Client: My starting design is a 63-residue minibinder: MNLRSMVKKFPKKLAEEMMKNYLEEMKEVLESGELSEEEKKKRYESLLYEYLVVSEYYEKVYG

Its target is the NUDIX-family 8-oxo-dGTP pyrophosphatase MutT from Nonomuraea: MSEVISRTSARVLLIDPAARILLYRGRLLQVEAPRWAWFTPGGGVDPGETPQQAAARELREELGHAVAPETLGPLVATSEGPWSGGGRRFFSRDYYFLLRVNALDVDTSGMDEEERAATDRFHWWTPAELAGPAPDGEEVVPRELGSLVARLAAGNLPASPIVLPWHLLDDR

The predicted pose of the binder on its target:
Amino acid sequence: MSEVISRTSARVLLIDPAARILLYRGRLLQVEAPRWAWFTPGGGVDPGETPQQAAARELREELGHAVAPETLGPLVATSEGPWSGGGRRFFSRDYYFLLRVNALDVDTSGMDEEERAATDRFHWWTPAELAGPAPDGEEVVPRELGSLVARLAAGNLPASPIVLPWHLLDDR
Amino acid sequence: MNLRSMVKKFPKKLAEEMMKNYLEEMKEVLESGELSEEEKKKRYESLLYEYLVVSEYYEKVYG
Repeated sequence: MSEVISRTSARVLLIDPAARILLYRGRLLQVEAPRWAWFTPGGGVDPGETPQQAAARELREELGHAVAPETLGPLVATSEGPWSGGGRRFFSRDYYFLLRVNALDVDTSGMDEEERAATDRFHWWTPAELAGPAPDGEEVVPRELGSLVARLAAGNLPASPIVLPWHLLDDR
Repeated sequence: MNLRSMVKKFPKKLAEEMMKNYLEEMKEVLESGELSEEEKKKRYESLLYEYLVVSEYYEKVYG
């Protein structure tokens, strides 16, 4: 009887005036080396935090970008699903907040040496890049991000958060 | 899933158990009679990466 551990993450769709989204290249969980994927900035919500507070904290830690939590939003998407590692089972819920920026200089000084080594680079993805095949076949997480970004860039905010497919399906 | 973003704030006991289990899984991969050498390498490297993410966090926070 193993307990399923619940985790909540807050992530940010950082979109600039050219409709580009900021993603970083990192290691994809439970894949054969040397597999990389592209992820939104963000991370786990701590006890006592709101998801907005966690997202703001993660932007500061990962990008050196300080924002007030109340300026994050709206919540535009969620994704949830199971994952496992180290003999433990988890269920994660990812909350995706929209944040529009005019410009942002990525400052990774808040990352430690090991995080910096595992985070290959940041890139501002264009709509064309999101719509086409990824370079080297690398995945973008969450799945179906391109259609969401295109909708957001057109000013078409969803009336309620869109549920996106979980990226760690049983068939991997 | 980016394990580094998920490992933050793991309780000490959880991290310790996961590290132990990763080491056991790596041993099982090396000892497998069914996996090819290429499969052993791929699985071992994946397990080692995950082990290192958790162990580096553990050392930093609890070490």

How does the binder sit?

Consultant: Structures and binding effects here are predictions, so experiments might disagree. The binder's opening loop and short first helix reach the target's strands, with Asn2 hydrogen-bonding to target Tyr24 and Ser5 to target Arg11. Its second helix lies along target Gly85 to Arg88, and its third beside target Arg27 to Glu32. Each step makes substitutions in the best binder so far, the parent sequence.

Client: The first step changes leucine 3 to phenylalanine, leucine 14 to glutamine, lysine 42 to tyrosine and glutamate 45 to phenylalanine. Leu3 touches target Leu29 and Trp83, Leu14 target Ile5 and Arg88, and Lys42 target Glu32; Glu45 has no stable partner. Is affinity expected to increase?

Consultant: No, a large decrease is expected, with no reliable binding position. Disturbing the leucines' packing may contribute, but no substitution is isolated.

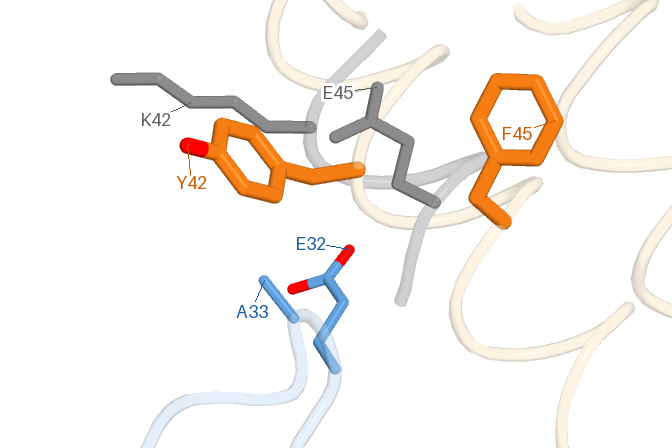
Lysine 42 to tyrosine and glutamate 45 to phenylalanine near target Glu32 and Ala33, with old side chains gray, new ones orange and target residues blue. Each close-up shows one of several predicted models, with close polar atoms joined by dashes; the text goes by what most predictions agree on, which may be fewer bonds.

Client: Evaluate glutamate 25 to glutamine against the parent sequence. Glu25 grazes target Gly86 and Gly87.

Consultant: It probably underperforms by a wide margin, and the binder cannot be placed confidently. Such faint contacts don't explain this.

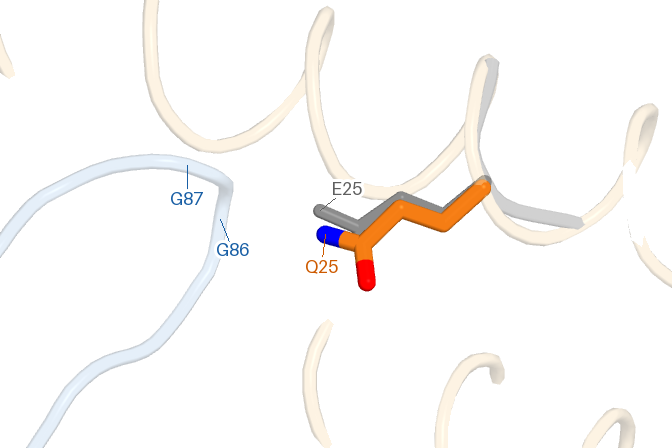
Glutamate 25 to glutamine, overlaid on the parent's pose, beside target Gly86 and Gly87.

Client: What's the verdict on lysine 9 to tyrosine with asparagine 21 to histidine? Lys9 forms a salt bridge with target Asp46, and Asn21 hydrogen-bonds to target Gly86's backbone.

Consultant: Unfavourable, with much weaker predicted binding and an uncertain pose. Either new ring might be hard to accommodate.

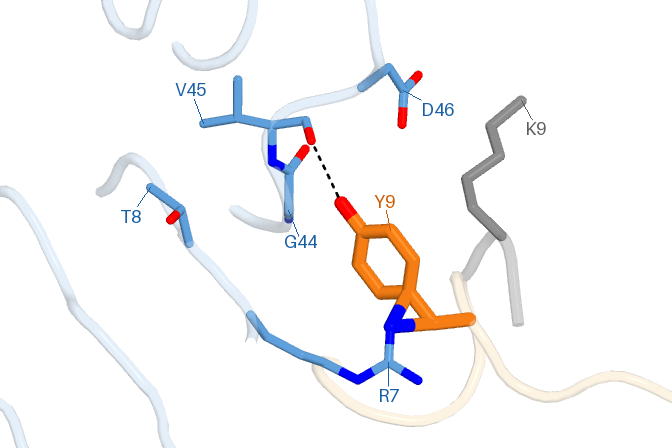
Lysine 9 to tyrosine near target Arg7 and Asp46.

Client: Glu45 has no lasting target contact. Should glutamate 45 to methionine raise affinity?

Consultant: No, essentially no change is expected. Contacts shift elsewhere, but Met45 also stays unengaged, which may explain the tolerance.

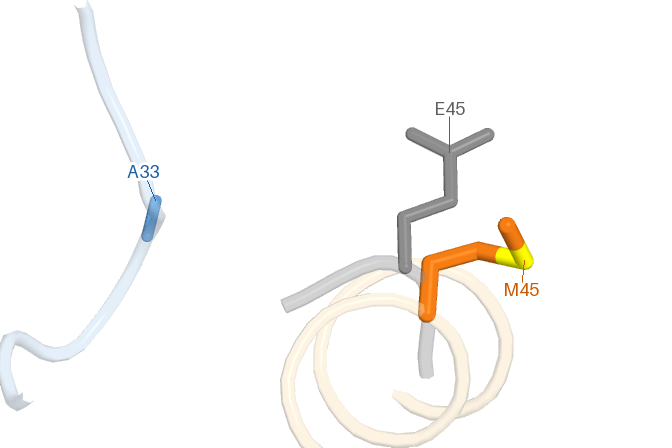
Glutamate 45 to methionine near target Ala33.

Client: Assess glutamate 17 to arginine, glutamate 25 to glutamine, glutamate 45 to glycine and tyrosine 49 to arginine together. Glu17 pairs with target Arg88 and Tyr49 rests on target Arg27; the others touch little.

Consultant: This probably falls far below the parent sequence, with no settled pose. Both new arginines could repel the target's, although Gln25 alone already gives a large predicted loss.

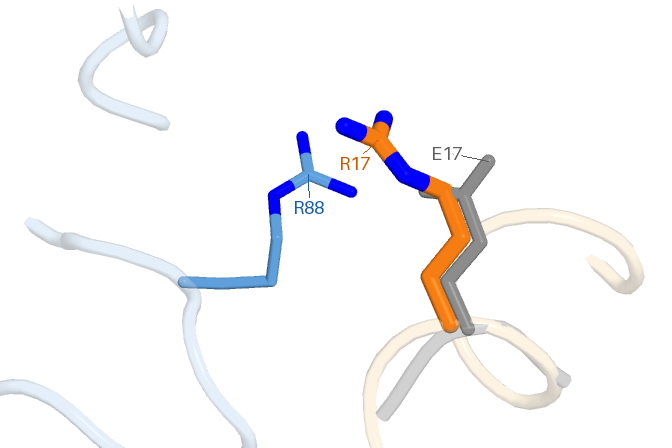
Glutamate 17 to arginine, overlaid on the parent's pose, beside target Arg88.

Client: What about serine 5 to leucine? Ser5 hydrogen-bonds to target Arg11 and, backbone to backbone, to target Gly44.

Consultant: Strongly unfavourable for predicted binding, with no dependable placement. Leucine's side chain cannot hydrogen-bond, so it likely suits this polar site poorly.

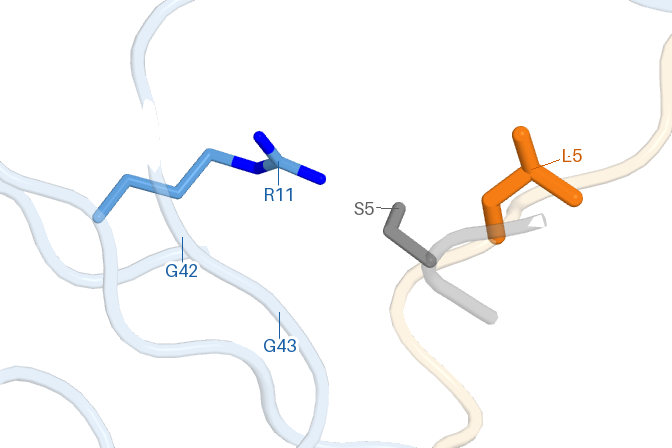
Serine 5 to leucine, overlaid on the parent's pose, near target Arg11, Gly42 and Gly43.

Client: Is asparagine 2 to aspartate with serine 5 to asparagine expected to increase affinity? Asn2 contacts target Tyr24 and Phe39, and Ser5 target Arg11 and Gly44.

Consultant: Yes, an increase is expected, and both enter the parent sequence. Asp2 keeps the same partners. Asn5 gives up the bond to target Gly44 but hydrogen-bonds to target Arg11, Glu62 and the Gly42 backbone. Its amide both donates and accepts hydrogen bonds, plausibly suiting these mixed charges, though Asp2 may share the credit.

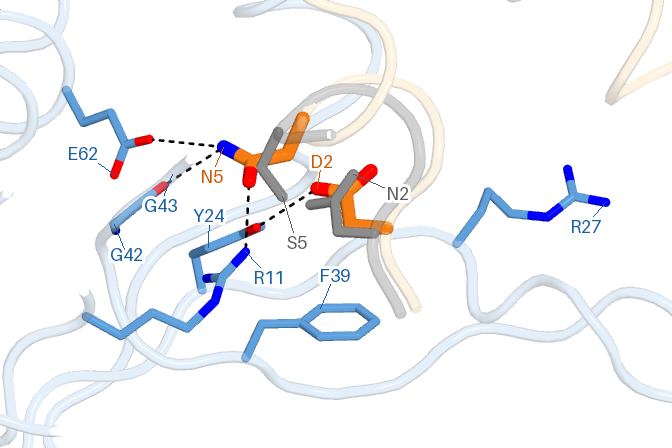
Serine 5 to asparagine and asparagine 2 to aspartate among target Arg11, Tyr24, Phe39, Gly42 and Glu62.

Client: Evaluate lysine 9 to arginine. Lys9 pairs with target Asp46.

Consultant: It probably outperforms the parent sequence and is carried forward. Arg9 keeps the salt bridge but approaches the target's positive Arg57, while binder Glu56 no longer sits close to the like-charged target Glu114. These contacts offer no clear explanation.

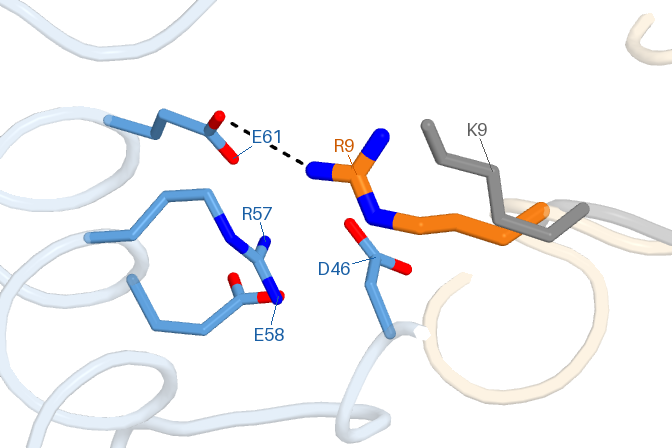
Lysine 9 to arginine near target Asp46 and Arg57.

Client: Your verdict on methionine 1 to phenylalanine? Met1 touches target Trp83, and its backbone hydrogen-bonds to target Leu29 and His167.

Consultant: Unfavourable, with weaker modelled binding. Phe1 lies against target Leu29, Gln30, Trp83 and His167, but those backbone bonds disappear, as does binder Asn5's bond to target Arg11. The rigid ring may displace the opening segment.

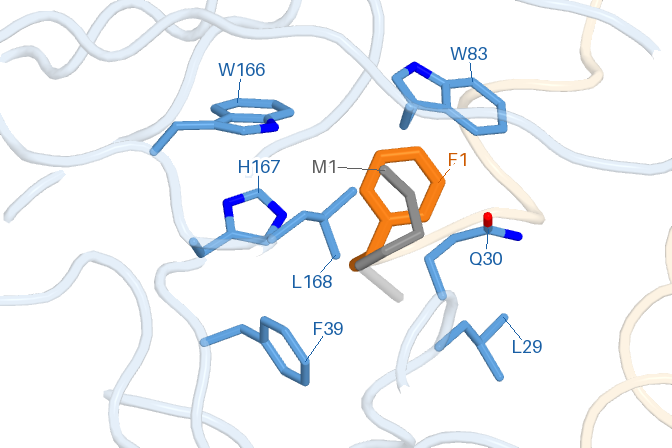
Methionine 1 to phenylalanine among target Leu29, Gln30, Trp83 and His167.

Client: Asn21 hydrogen-bonds to target Gly86's backbone. Should asparagine 21 to tryptophan strengthen binding?

Consultant: No, a decrease is expected. Trp21 still touches target Gly86 and Gly87 but lacks the hydrogen bond, and binder Tyr22 loses contact with target Gly85. Bulk may hinder a close approach to this loop.

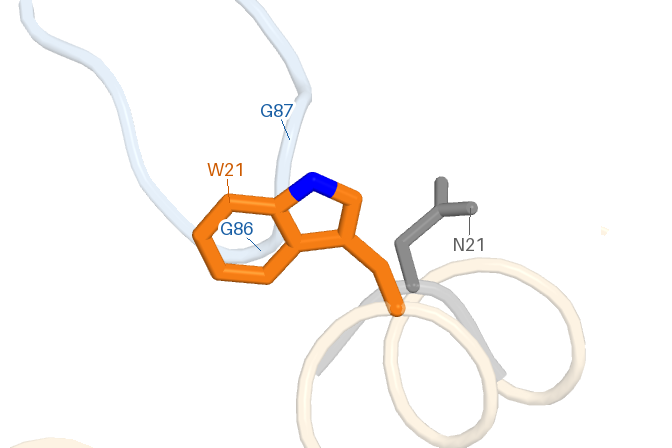
Asparagine 21 to tryptophan beside target Gly86 and Gly87.

Client: Evaluate arginine 9 to glycine, asparagine 21 to glycine, glutamate 25 to glutamine and leucine 52 to glutamate. Arg9 pairs with target Asp46, Asn21 and Glu25 now bond to the backbone of target Gly86 and Gly87 respectively, and Leu52 has no regular partner.

Consultant: The combination probably outperforms the parent sequence, and all four are kept. Gly9 and Glu52 make no stable target contact, while Gly21 and Gln25 only skim the glycine loop. Losing contacts doesn't explain a gain, and no single substitution can be credited. Gln25 fares badly alone in the starting design, so its effect seems to depend on context.

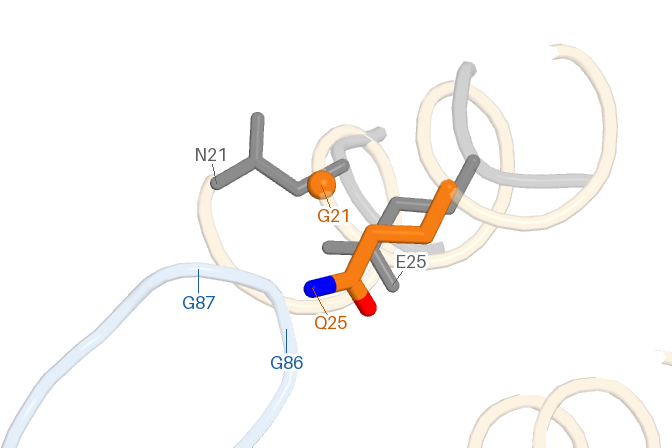
Asparagine 21 to glycine and glutamate 25 to glutamine beside target Gly86 and Gly87.

Client: What's the verdict on leucine 3 to asparagine, asparagine 5 to lysine, lysine 8 to serine and tyrosine 49 to lysine? Leu3 touches target Leu29 and Trp83, Asn5 target Arg11, Gly42 and Glu62, Lys8's backbone target Arg7, and Tyr49 target Arg27 and Leu29.

Consultant: Unfavourable, with far weaker predicted binding and no trustworthy pose. Lost hydrophobic packing or lysines facing target arginines could be responsible.

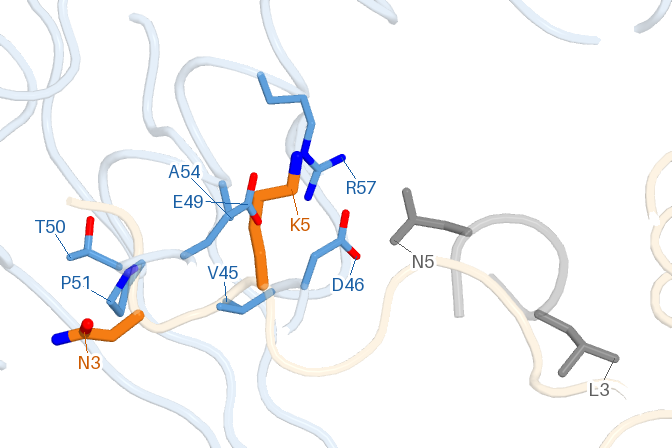
Asparagine 5 to lysine and leucine 3 to asparagine, overlaid on the parent's pose, with target Asp46, Glu49 and Arg57.

Client: Is lysine 42 to arginine with serine 55 to lysine expected to raise affinity? Lys42 brushes target Glu32; Ser55 has no persistent partner.

Consultant: No, little change is expected. Neither new residue engages the target steadily, suggesting that both are peripheral.

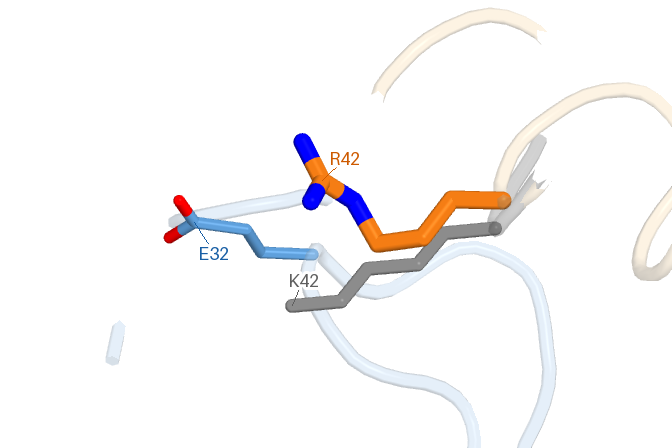
Lysine 42 to arginine near target Glu32.

Client: Assess phenylalanine 10 to glutamine with tyrosine 22 to phenylalanine. Phe10 nestles against target Arg7, Trp83 and Phe90; Tyr22 lies on target Gly85 and Gly86, hydrogen-bonding to the latter's backbone.

Consultant: The pair probably underperforms badly, leaving the binder's position unresolved. Removing Phe10's ring or Tyr22's hydroxyl could each account for it.

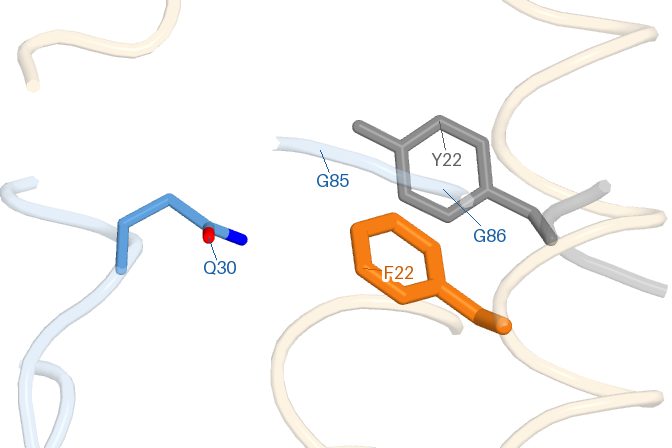
Tyrosine 22 to phenylalanine near target Gln30, Gly85 and Gly86.

Client: And the verdict on aspartate 2 to tryptophan? Asp2 hydrogen-bonds to target Tyr24 and touches target Phe39.

Consultant: Unfavourable: computed binding weakens. Trp2 reaches target Phe39, Trp83, Trp166 and Leu168 but loses that bond, and binder Asn5 trades target Arg11 for Tyr24. The extra packing apparently doesn't repay the disturbed polar network.

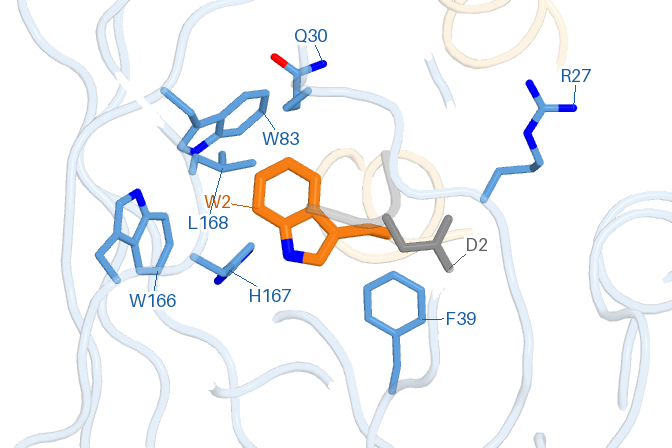
Aspartate 2 to tryptophan among target Phe39, Trp83, Trp166 and Leu168.

Client: Glu50 leans on target Leu29. Should glutamate 50 to arginine increase affinity?

Consultant: No, a large decrease is expected, without a convincing pose. The longer, oppositely charged side chain may fit poorly, though that contact alone doesn't explain it.

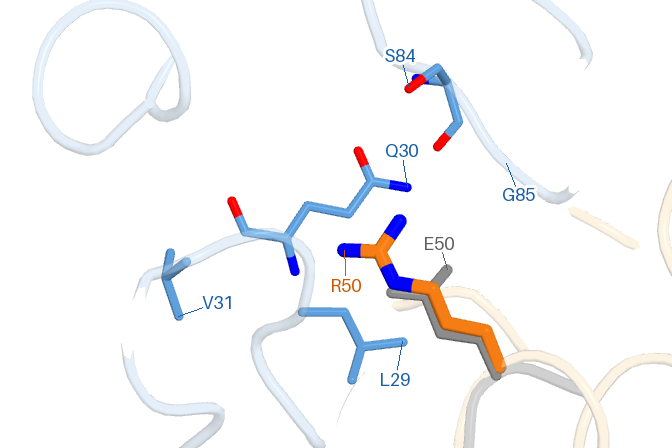
Glutamate 50 to arginine, overlaid on the parent's pose, near target Leu29, Gln30 and Val31.

Client: Evaluate lysine 42 to arginine alone, where Lys42 just reaches target Glu32.

Consultant: It probably matches the parent sequence. Arg42 hydrogen-bonds to target Glu32's backbone, but a bond at the interface's edge may add little.

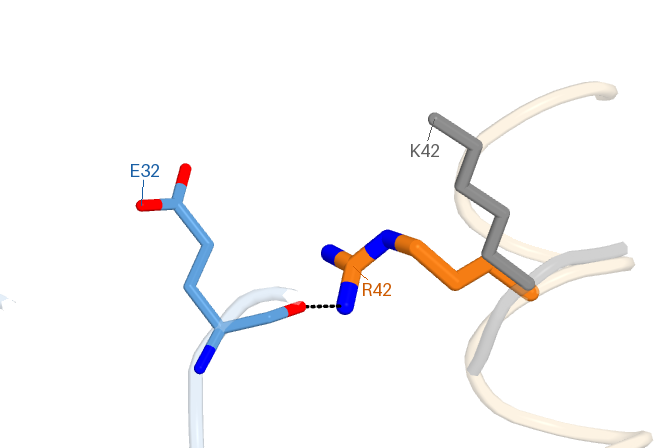
Lysine 42 to arginine beside target Glu32.

Client: What's the verdict on glutamate 24 to lysine? Glu24 has no consistent target contact.

Consultant: Neutral, with predicted binding about unchanged. Lys24 finds no partner either, so charge here probably matters little.

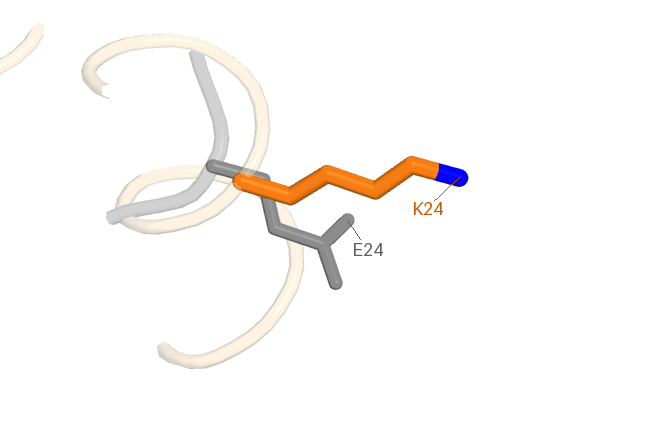
Glutamate 24 to lysine, with no target residue close enough to draw.

Client: Is combining glutamate 24 to lysine and lysine 42 to arginine expected to help? Of the old residues, only Lys42 grazes the target, at Glu32.

Consultant: No, no real change is expected. Neither new side chain holds a target contact, consistent with their separate outcomes, and the parent sequence stays.

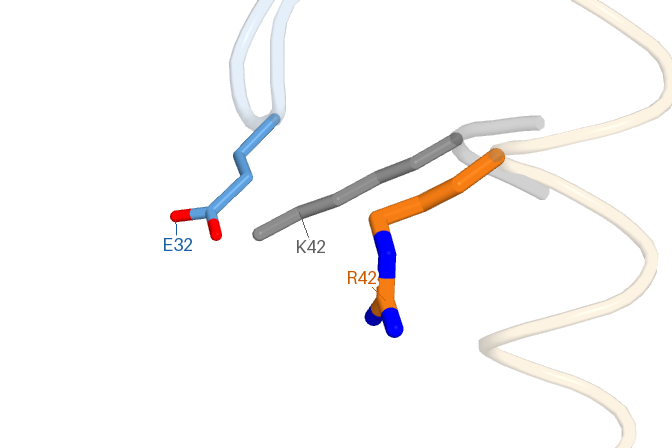
Lysine 42 to arginine with target Glu32.

Client: Which design is best overall?

Consultant: The one carrying Asp2, Asn5, Gly9, Gly21, Gln25 and Glu52, predicted to be far better than the start and with a confidently modelled interface: MDLRNMVKGFPKKLAEEMMKGYLEQMKEVLESGELSEEEKKKRYESLLYEYEVVSEYYEKVYG

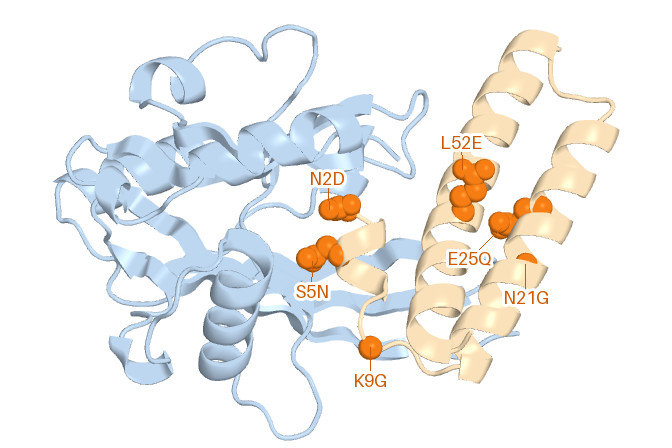
The final complex, with the target pale blue, the binder pale orange and side chains that differ from the start as orange spheres.

Client: So what does this target want from a binder?

Consultant: The predictions favour compact polar residues near the binder's beginning: Asp2 against target Tyr24, and Asn5 among target Arg11, Gly42 and Glu62. Hydrophobic binder residues Leu3, Met6, Phe10, Leu14 and Met18 cover target Leu29, Trp83 and Phe90. Binder Glu17 offers a negative charge to target Arg88, Tyr22 a hydrogen bond to target Gly86, and Tyr49 and Glu50 rest against target Leu29. Most of these roles are inferred from contacts or grouped substitutions.

Single substitutions argue against bulky aromatics at binder positions 1, 2 and 21, leucine at 5 and arginine at 50, while positions 24, 42 and 45 show little to gain. Overall, the predictions favour preserving the hydrogen-bond network and existing hydrophobic fit over adding larger side chains.